Scientist: The target is a mycothiol-dependent maleylpyruvate isomerase metal-binding domain-containing protein from Actinomycetes.

Target sequence: MTSGSPGGTEGLAPEAHAPGGVRPCGVTADRYRSLAAAFTAKLEGVGADEWGDPTPCTDWSVRDLVGHVVAMHEVHLFQVDRRPLARPGVDRDPLGAFAVIRDQVQADLDDRGRAEEMYTGRFGRWTFAEGIDRSICTELVVHGWDLARATGQDDRIDPVEIQQVWATLRIIGHDVVRGMMAGPEVEVGPDADEQARLLAYLGRR

Starting minibinder: GFGMTEEEARTSRRRLQEFDIDSLKRLIEVLKDSIAENTDMAENSKSAQIRENAREIAELFKKKLQIAKEVLAEKEEAAA

The predicted pose of the binder on its target:
Amino acid sequence: MTSGSPGGTEGLAPEAHAPGGVRPCGVTADRYRSLAAAFTAKLEGVGADEWGDPTPCTDWSVRDLVGHVVAMHEVHLFQVDRRPLARPGVDRDPLGAFAVIRDQVQADLDDRGRAEEMYTGRFGRWTFAEGIDRSICTELVVHGWDLARATGQDDRIDPVEIQQVWATLRIIGHDVVRGMMAGPEVEVGPDADEQARLLAYLGRR
Amino acid sequence: GFGMTEEEARTSRRRLQEFDIDSLKRLIEVLKDSIAENTDMAENSKSAQIRENAREIAELFKKKLQIAKEVLAEKEEAAA
């Protein structure tokens, strides 16, 4: 398995415009629940002195990274004209801020009508659930690793989730990943596992 | 998929009328940022498909921004 098959995953034909490959919204709701619980556990493991520490994302502290994750959840709600519930400020209570938006998004995924509402986004027309599955779940996997690395916690990624992130990266396309989501690829050794290859493709290490 | 239909605009306006003033101001800021990002992509992305999609999204969000501003103005007038 090679990391970064960018020539083979042409950004010219993102899967976002094709039917098929769409995950049932109940499966997305279960996936999100698991990833959000894992992210919550990582937040609970941040030491009191670690919120200001740097992360693998250049210029982001641990608190900044959590603020980004919360903000991206809110963007997805706004795309379907739903108001984010009132929450604590990330500066004061990052766990509480994430918990409120997590619970709201989970509830919307658990409601079939809300989960299946369509919006028009950068990559085409997606349901709310598809946006969460492709965008937010990828954020939780990758930034969950950034958080774990920054705070000395278990940074192993479930191999199934590594596969899912690759699937999303193929839909988004190489040009967008390089231009908007990650810095240049980094080299990996000949013995790198699949996690190291994915993270190196995303400019990590 | 060329922007927002009149029915979609009416639905969006109705939903945004349920927002409080602070939520509308936050939405307006998100929309402005999204418009700026998509405008930049429409000019600078190396992918023709992304440039085309970004232009369409920027136009859609400009229409939603106008709706959000109108609803906010109505709420601020009612609160005065």
């Amino acid at each position: 398995m090679t990391s970064g098959s960018p020539g083979g995953t042409e950004g010219l034909a993102p899967e976002a415009h094709a039917p098929g490959g769409v995950r049932p919204c109940g499966v997305t709701a279960d996936r999100y629940r698991s990833l959000a619980a894992a992210f919550t556990a990582k937040l609970e493991g941040v030491g009191a002195d670690e919120w200001g520490d740097p992360t693998p994302c250049t210029d982001w502290s641990v608190r900044d990274l959590v603020g980004h994750v919360v903000a991206m959840h809110e963007v997805h709600l706004f795309q379907v004209d739903r108001r984010p519930l009132a929450r604590p400020g990330v500066d004061r209570d990052p766990l509480g801020a994430f918990a409120v938006i997590r619970d709201q998004v989970q509830a919307d995924l658990d409601d079939r009508g809300r989960a299946e509402e369509m919006y028009t986004g950068r990559f085409g027309r997606w349901t709310f659930a598809e946006g969460i599955d492709r965008s937010i779940c990828t954020e939780l996997v990758v930034h969950g690793w950034d958080l774990a690395r920054a705070t000395g916690q278990d940074d192993r990624i479930d191999p199934v989730e590594i596969q899912q992130v690759w699937a999303t990266l193929r839909i988004i396309g190489h040009d967008v990943v390089r231009g908007m989501m990650a810095g240049p690829e980094v080299e990996v050794g000949p013995d790198a596992d699949e996690q190291a290859r994915l993270l190196a493709y995303l400019g990590r290490r | 998929g060329f922007g927002m239909t009149e029915e979609e605009a009416r639905t969006s306006r109705r939903r945004l009328q349920e927002f409080d003033i602070d939520s509308l101001k936050r939405l307006i800021e998100v929309l402005k940022d999204s418009i700026a990002e998509n405008t930049d992509m429409a000019e600078n992305s190396k992918s023709a498909q992304i440039r085309e999609n970004a232009r369409e999204i920027a136009e859609l969000f400009k229409k939603k921004l106008q709706i959000a501003k109108e609803v906010l103005a109505e709420k601020e007038e009612a609160a005065a």

All structures and effects here are computed predictions, unconfirmed by experiment.

How would D20E+S23T+R26E change the binder's engagement with the target?

Colleague: It greatly weakens predicted engagement, leaving no reliable pose. In the starting binder, our reference, R26 forms a salt bridge with target E74 and lies against F78. Glutamate there probably repels E74, though three simultaneous mutations make the cause uncertain.

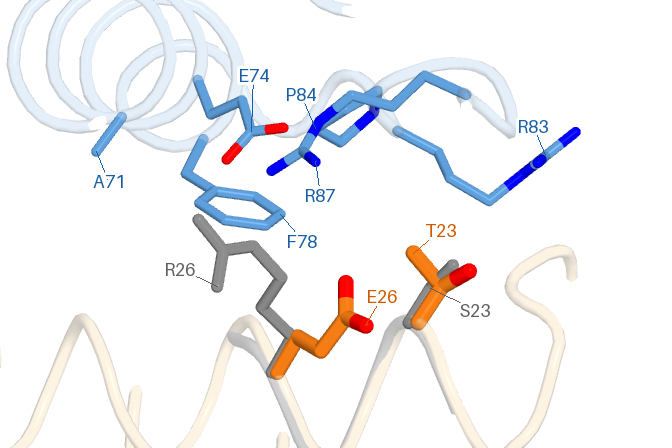
R26E and S23T overlaid on the earlier pose near target E74, F78, R83 and R87, with old side chains gray, new ones orange and target residues blue. Each close-up shows one of several predicted models, with close polar atoms joined by dashes; a bond that most other predictions lack is treated as absent in the text.

Scientist: Would ordering S12K+L16V+D20G give me a better binder?

Colleague: No, a worse one is predicted. Binder K12 replaces serine's hydrogen bond to target D81 with a salt bridge, but binder K64 loses its own bridge there, and the shorter V16 hardly reaches D81. Those losses may outweigh the gain.

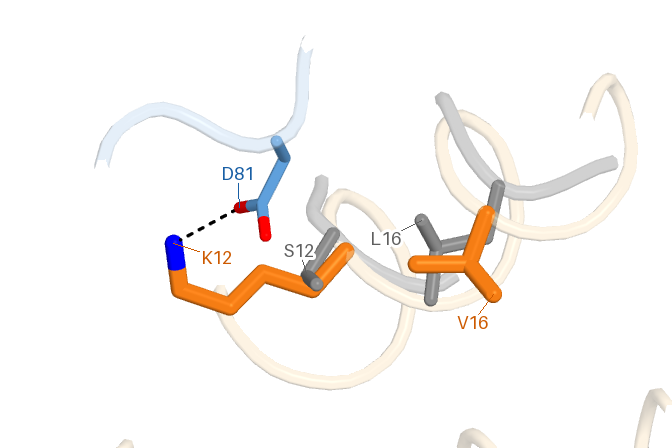
S12K and L16V beside target D81.

Scientist: Should I prioritize S12D?

Colleague: No, predicted binding falls sharply, and the binder cannot be placed with confidence. S12, on its first helix, hydrogen-bonds to target D81. Aspartate would presumably set two negative charges against each other.

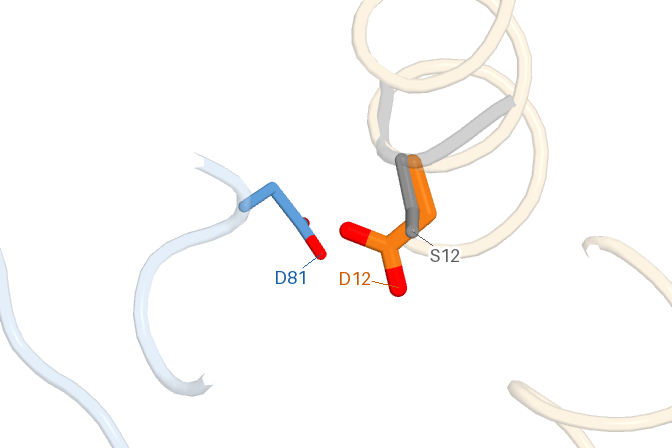
S12D overlaid on the earlier pose beside target D81.

Scientist: What does S23T alone do to binding strength?

Colleague: Predicted strength increases, and this design becomes the reference. On the binder's second helix, serine touched target R83, whereas threonine meets F78, whose ring probably suits the added methyl group. Binder F2 also gains contact with target T120 and G124. This points to D20E or R26E for the earlier setback.

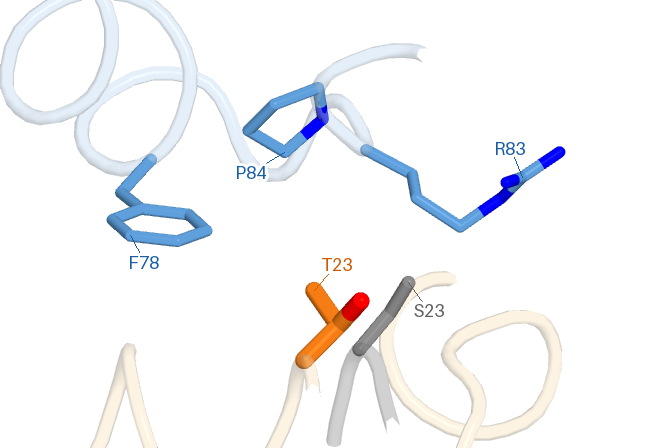
S23T with target F78, R83 and P84.

Scientist: Is the binder improved by R15G+T23S+S47Q?

Colleague: It appears not; modelled binding worsens and the pose shifts. Glycine removes binder R15's salt bridge to target E117 and its hydrogen bond to the V80 backbone, while binder position 23 gives up target F78. Either mutation could matter. Binder S47 had little contact to lose.

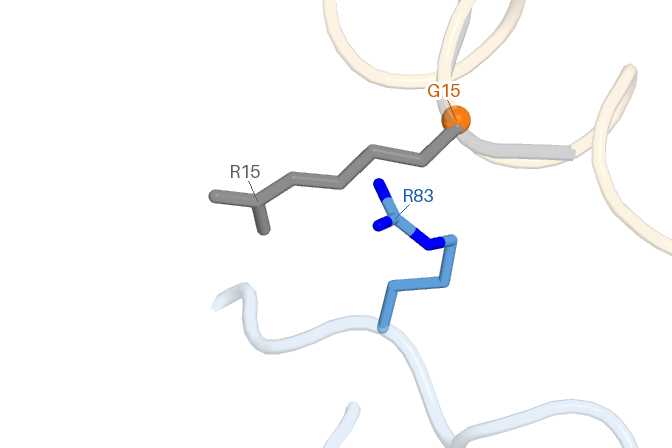
R15G near target R83, with the old binder overlaid on the new pose.

Scientist: Does K64W make a better or a worse binder?

Colleague: A far worse one in the prediction, with no dependable pose. K64, on the binder's third helix, pairs with target D81 and hydrogen-bonds to the F78 backbone. Tryptophan lacks the charge and may be too bulky.

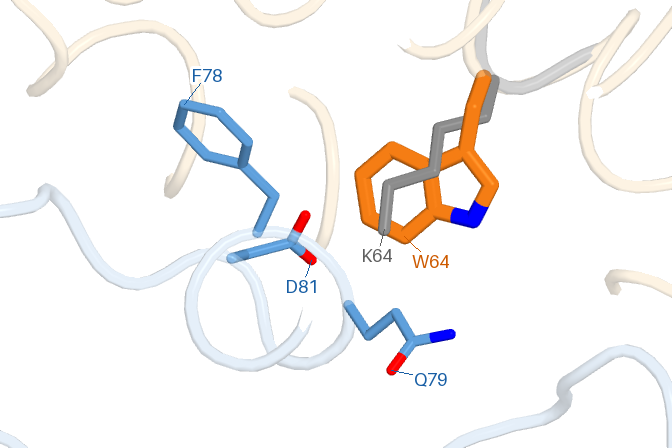
K64W overlaid on the earlier pose near target F78, Q79 and D81.

Scientist: How would K64F change engagement?

Colleague: It greatly weakens predicted engagement, again leaving the placement uncertain. Phenylalanine can form neither of lysine's polar links, which suggests this spot needs more than hydrophobic bulk.

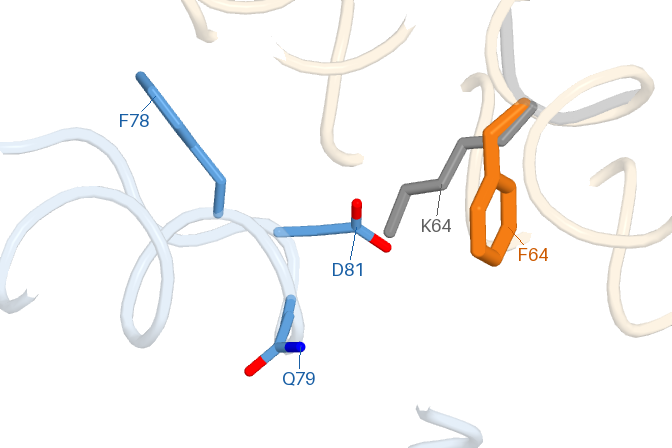
K64F overlaid on the earlier pose near target F78, Q79 and D81.

Scientist: Would ordering L60F give me a better binder?

Colleague: Yes, a far better one is predicted, and it becomes the reference. Like leucine, binder F60 rests against target T120. Elsewhere, binder F2 now reaches target R125, and binder M41 reaches target G179. The flat ring may seat the third helix better.

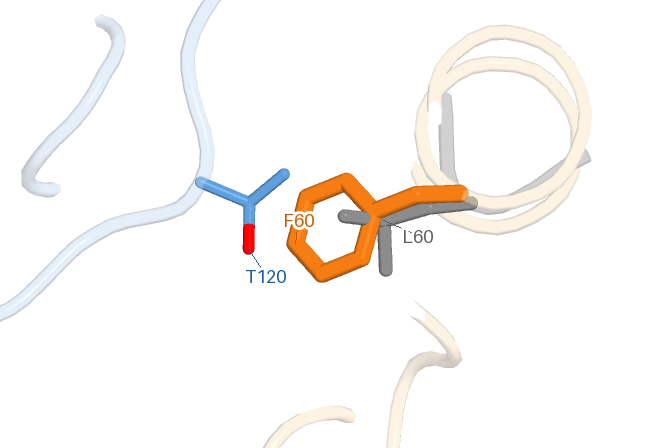
L60F beside target T120.

Scientist: Should I prioritize R15K?

Colleague: There is no particular reason; expected binding is about the same, so R15 stays. Lysine keeps the links to target V80, D81 and E117, suggesting either long, positive side chain serves.

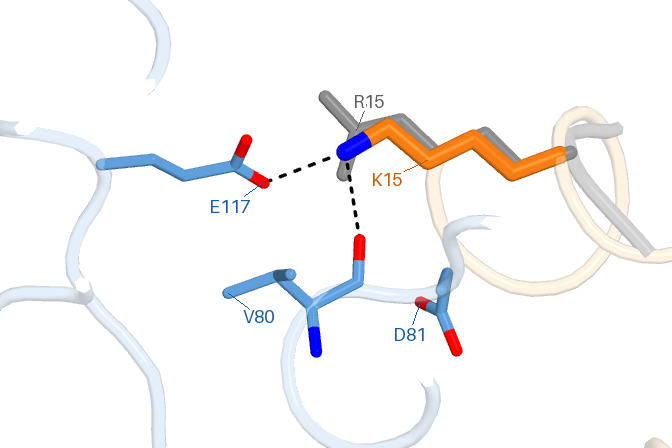
R15K with target V80, D81 and E117.

Scientist: What is the impact of S12T+L27Y+N38Q on binding strength?

Colleague: Computed strength increases, making this the reference. Binder Y27 keeps leucine's contact with target F78 and adds hydrogen bonds to the F78 backbone and D81. Binder T12 retains its hydrogen bond to D81 and adds packing, while binder Q38 bonds to the backbone of target R122. The added polar contacts plausibly help, but no single mutation can take the credit.

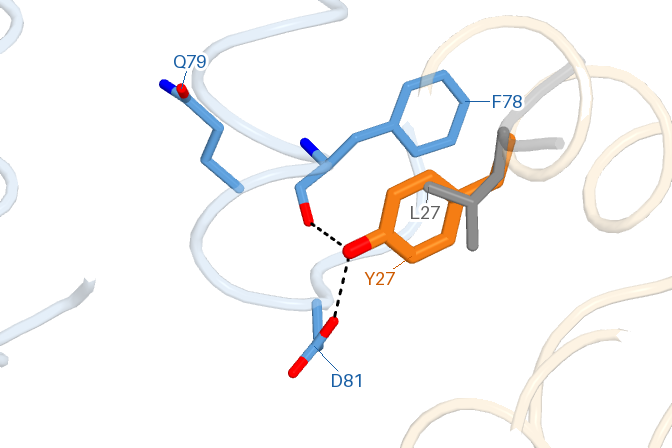
L27Y with target F78, Q79 and D81.

Scientist: Is the binder improved by F60H?

Colleague: It appears not; the prediction hardly moves, and F60 stays. Histidine also lies against target T120, so a flat ring may matter more here than strong hydrophobicity.

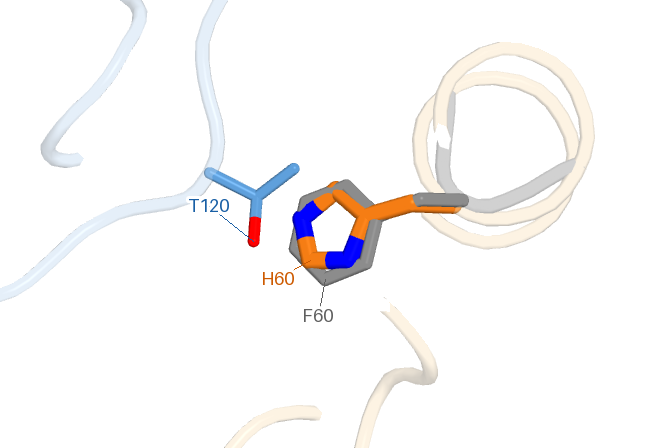
F60H beside target T120.

Scientist: Does L16F+F19I+E37R make it better or worse?

Colleague: Far worse, as modelled, and no trustworthy pose emerges. Binder F19 spans target F78, D81, R82 and R83, a surface isoleucine may not cover. Binder E37 pairs with target R122, which arginine could repel. These effects cannot be separated from each other or from L16F.

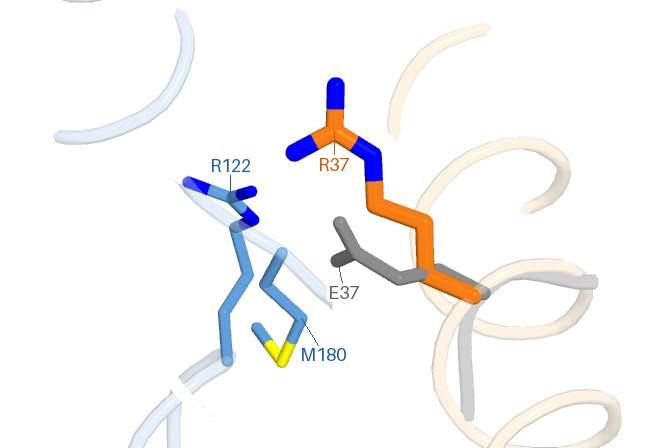
E37R overlaid on the earlier pose near target R122 and M180.

Scientist: How would F61M change engagement?

Colleague: It leaves predicted engagement about the same, so F61 stays. Both side chains contact target G121, and flexible methionine seems an adequate substitute despite some contacts lost elsewhere.

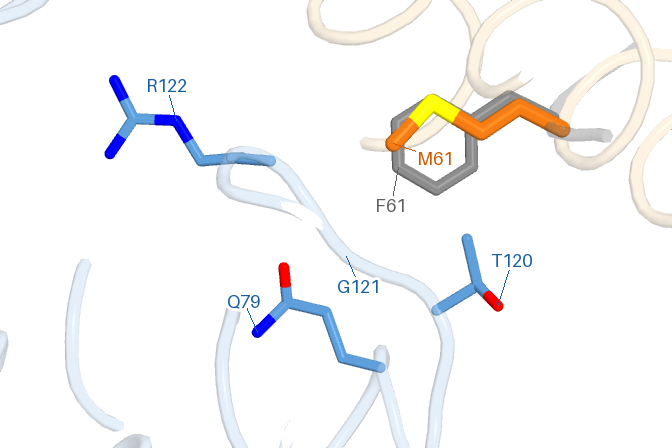
F61M with target Q79, T120, G121 and R122.

Scientist: Would ordering Y27H give me a better binder?

Colleague: No, an equivalent one is expected, and Y27 stays. Histidine preserves the packing against target F78 and the hydrogen bonds to its backbone and D81. Either polar ring apparently fits.

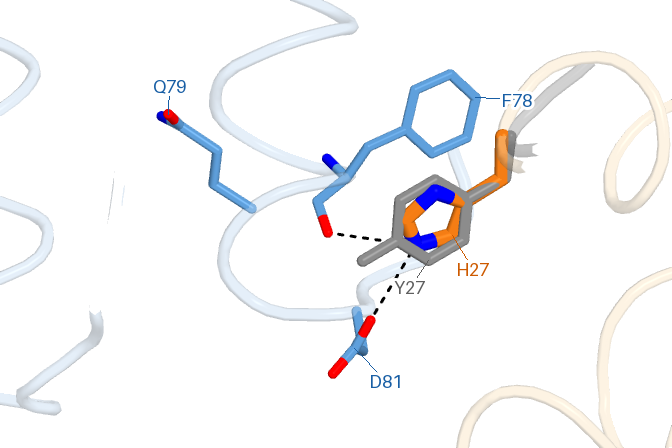
Y27H with target F78, Q79 and D81.

Scientist: Should I prioritize E37D?

Colleague: Not especially; predicted binding is essentially unchanged, and E37 stays. The shorter aspartate loses the salt bridge to target R122 and the contact with M180, suggesting that neither is essential.

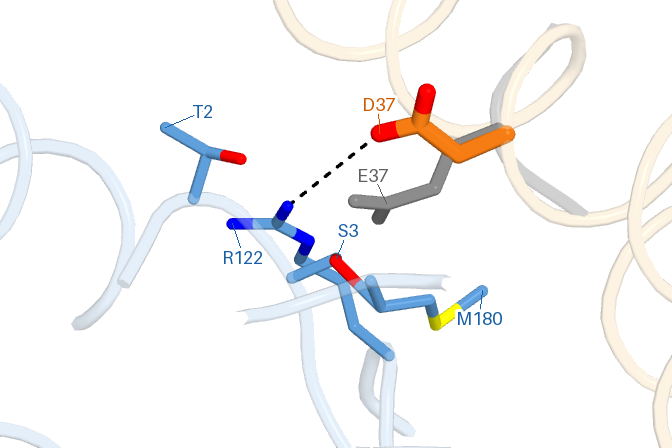
E37D with target R122 and M180.

Scientist: What does K64L do to binding strength?

Colleague: Predicted strength decreases, so K64 stays. Leucine makes no lasting target contact, giving up the salt bridge to D81 and the backbone hydrogen bond, which in this reference goes to target Q79. With tryptophan and phenylalanine also unfavorable, lysine's charged tip seems to be what matters.

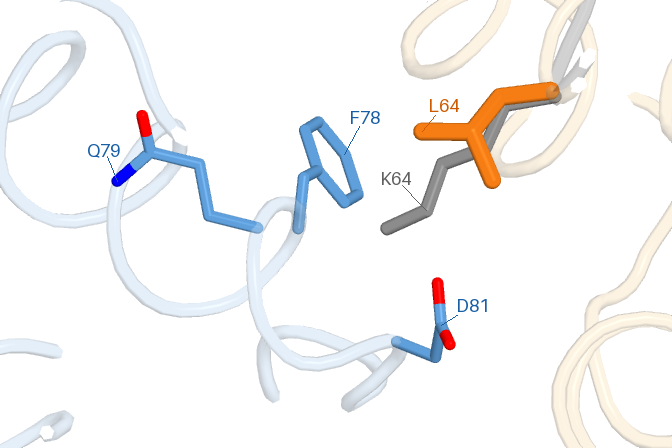
K64L with target F78, Q79 and D81.

Scientist: Which design is best overall?

Colleague: The one carrying S12T+S23T+L27Y+N38Q+L60F. It is predicted to bind far better than the start, with a confidently modelled interface.

Final sequence: GFGMTEEEARTTRRRLQEFDIDTLKRYIEVLKDSIAEQTDMAENSKSAQIRENAREIAEFFKKKLQIAKEVLAEKEEAAA

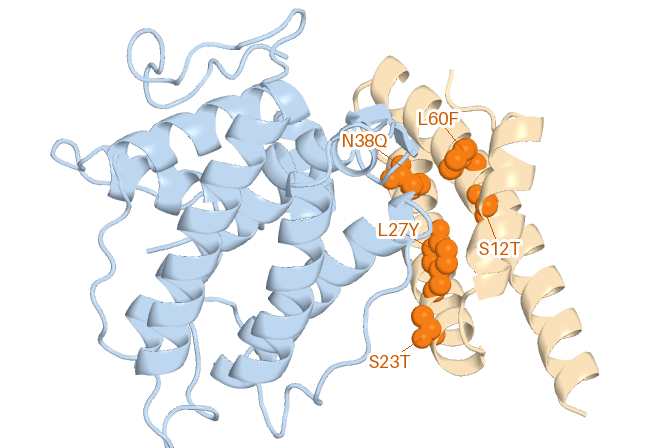
The final complex, with the target pale blue, the binder pale orange and side chains that differ from the start as orange spheres.

Scientist: What does this target want from a binder?

Colleague: The predictions favor surrounding target D81 with hydrogen-bond donors and positive charge: serine or threonine at binder position 12, arginine or lysine at 15, and lysine at 64. Against target F78, they favor threonine at binder position 23 and accept tyrosine or histidine at 27. Against target T120, they favor a ring at binder position 60, where phenylalanine brings the largest gain and histidine does about as well. Binder positions 37 and 61 tolerate aspartate and methionine, respectively.

They argue against aspartate at binder position 12 and hydrophobic replacements for K64. Keeping binder F19 and avoiding R15G, R26E and E37R also looks prudent, although that evidence comes only from combined mutations.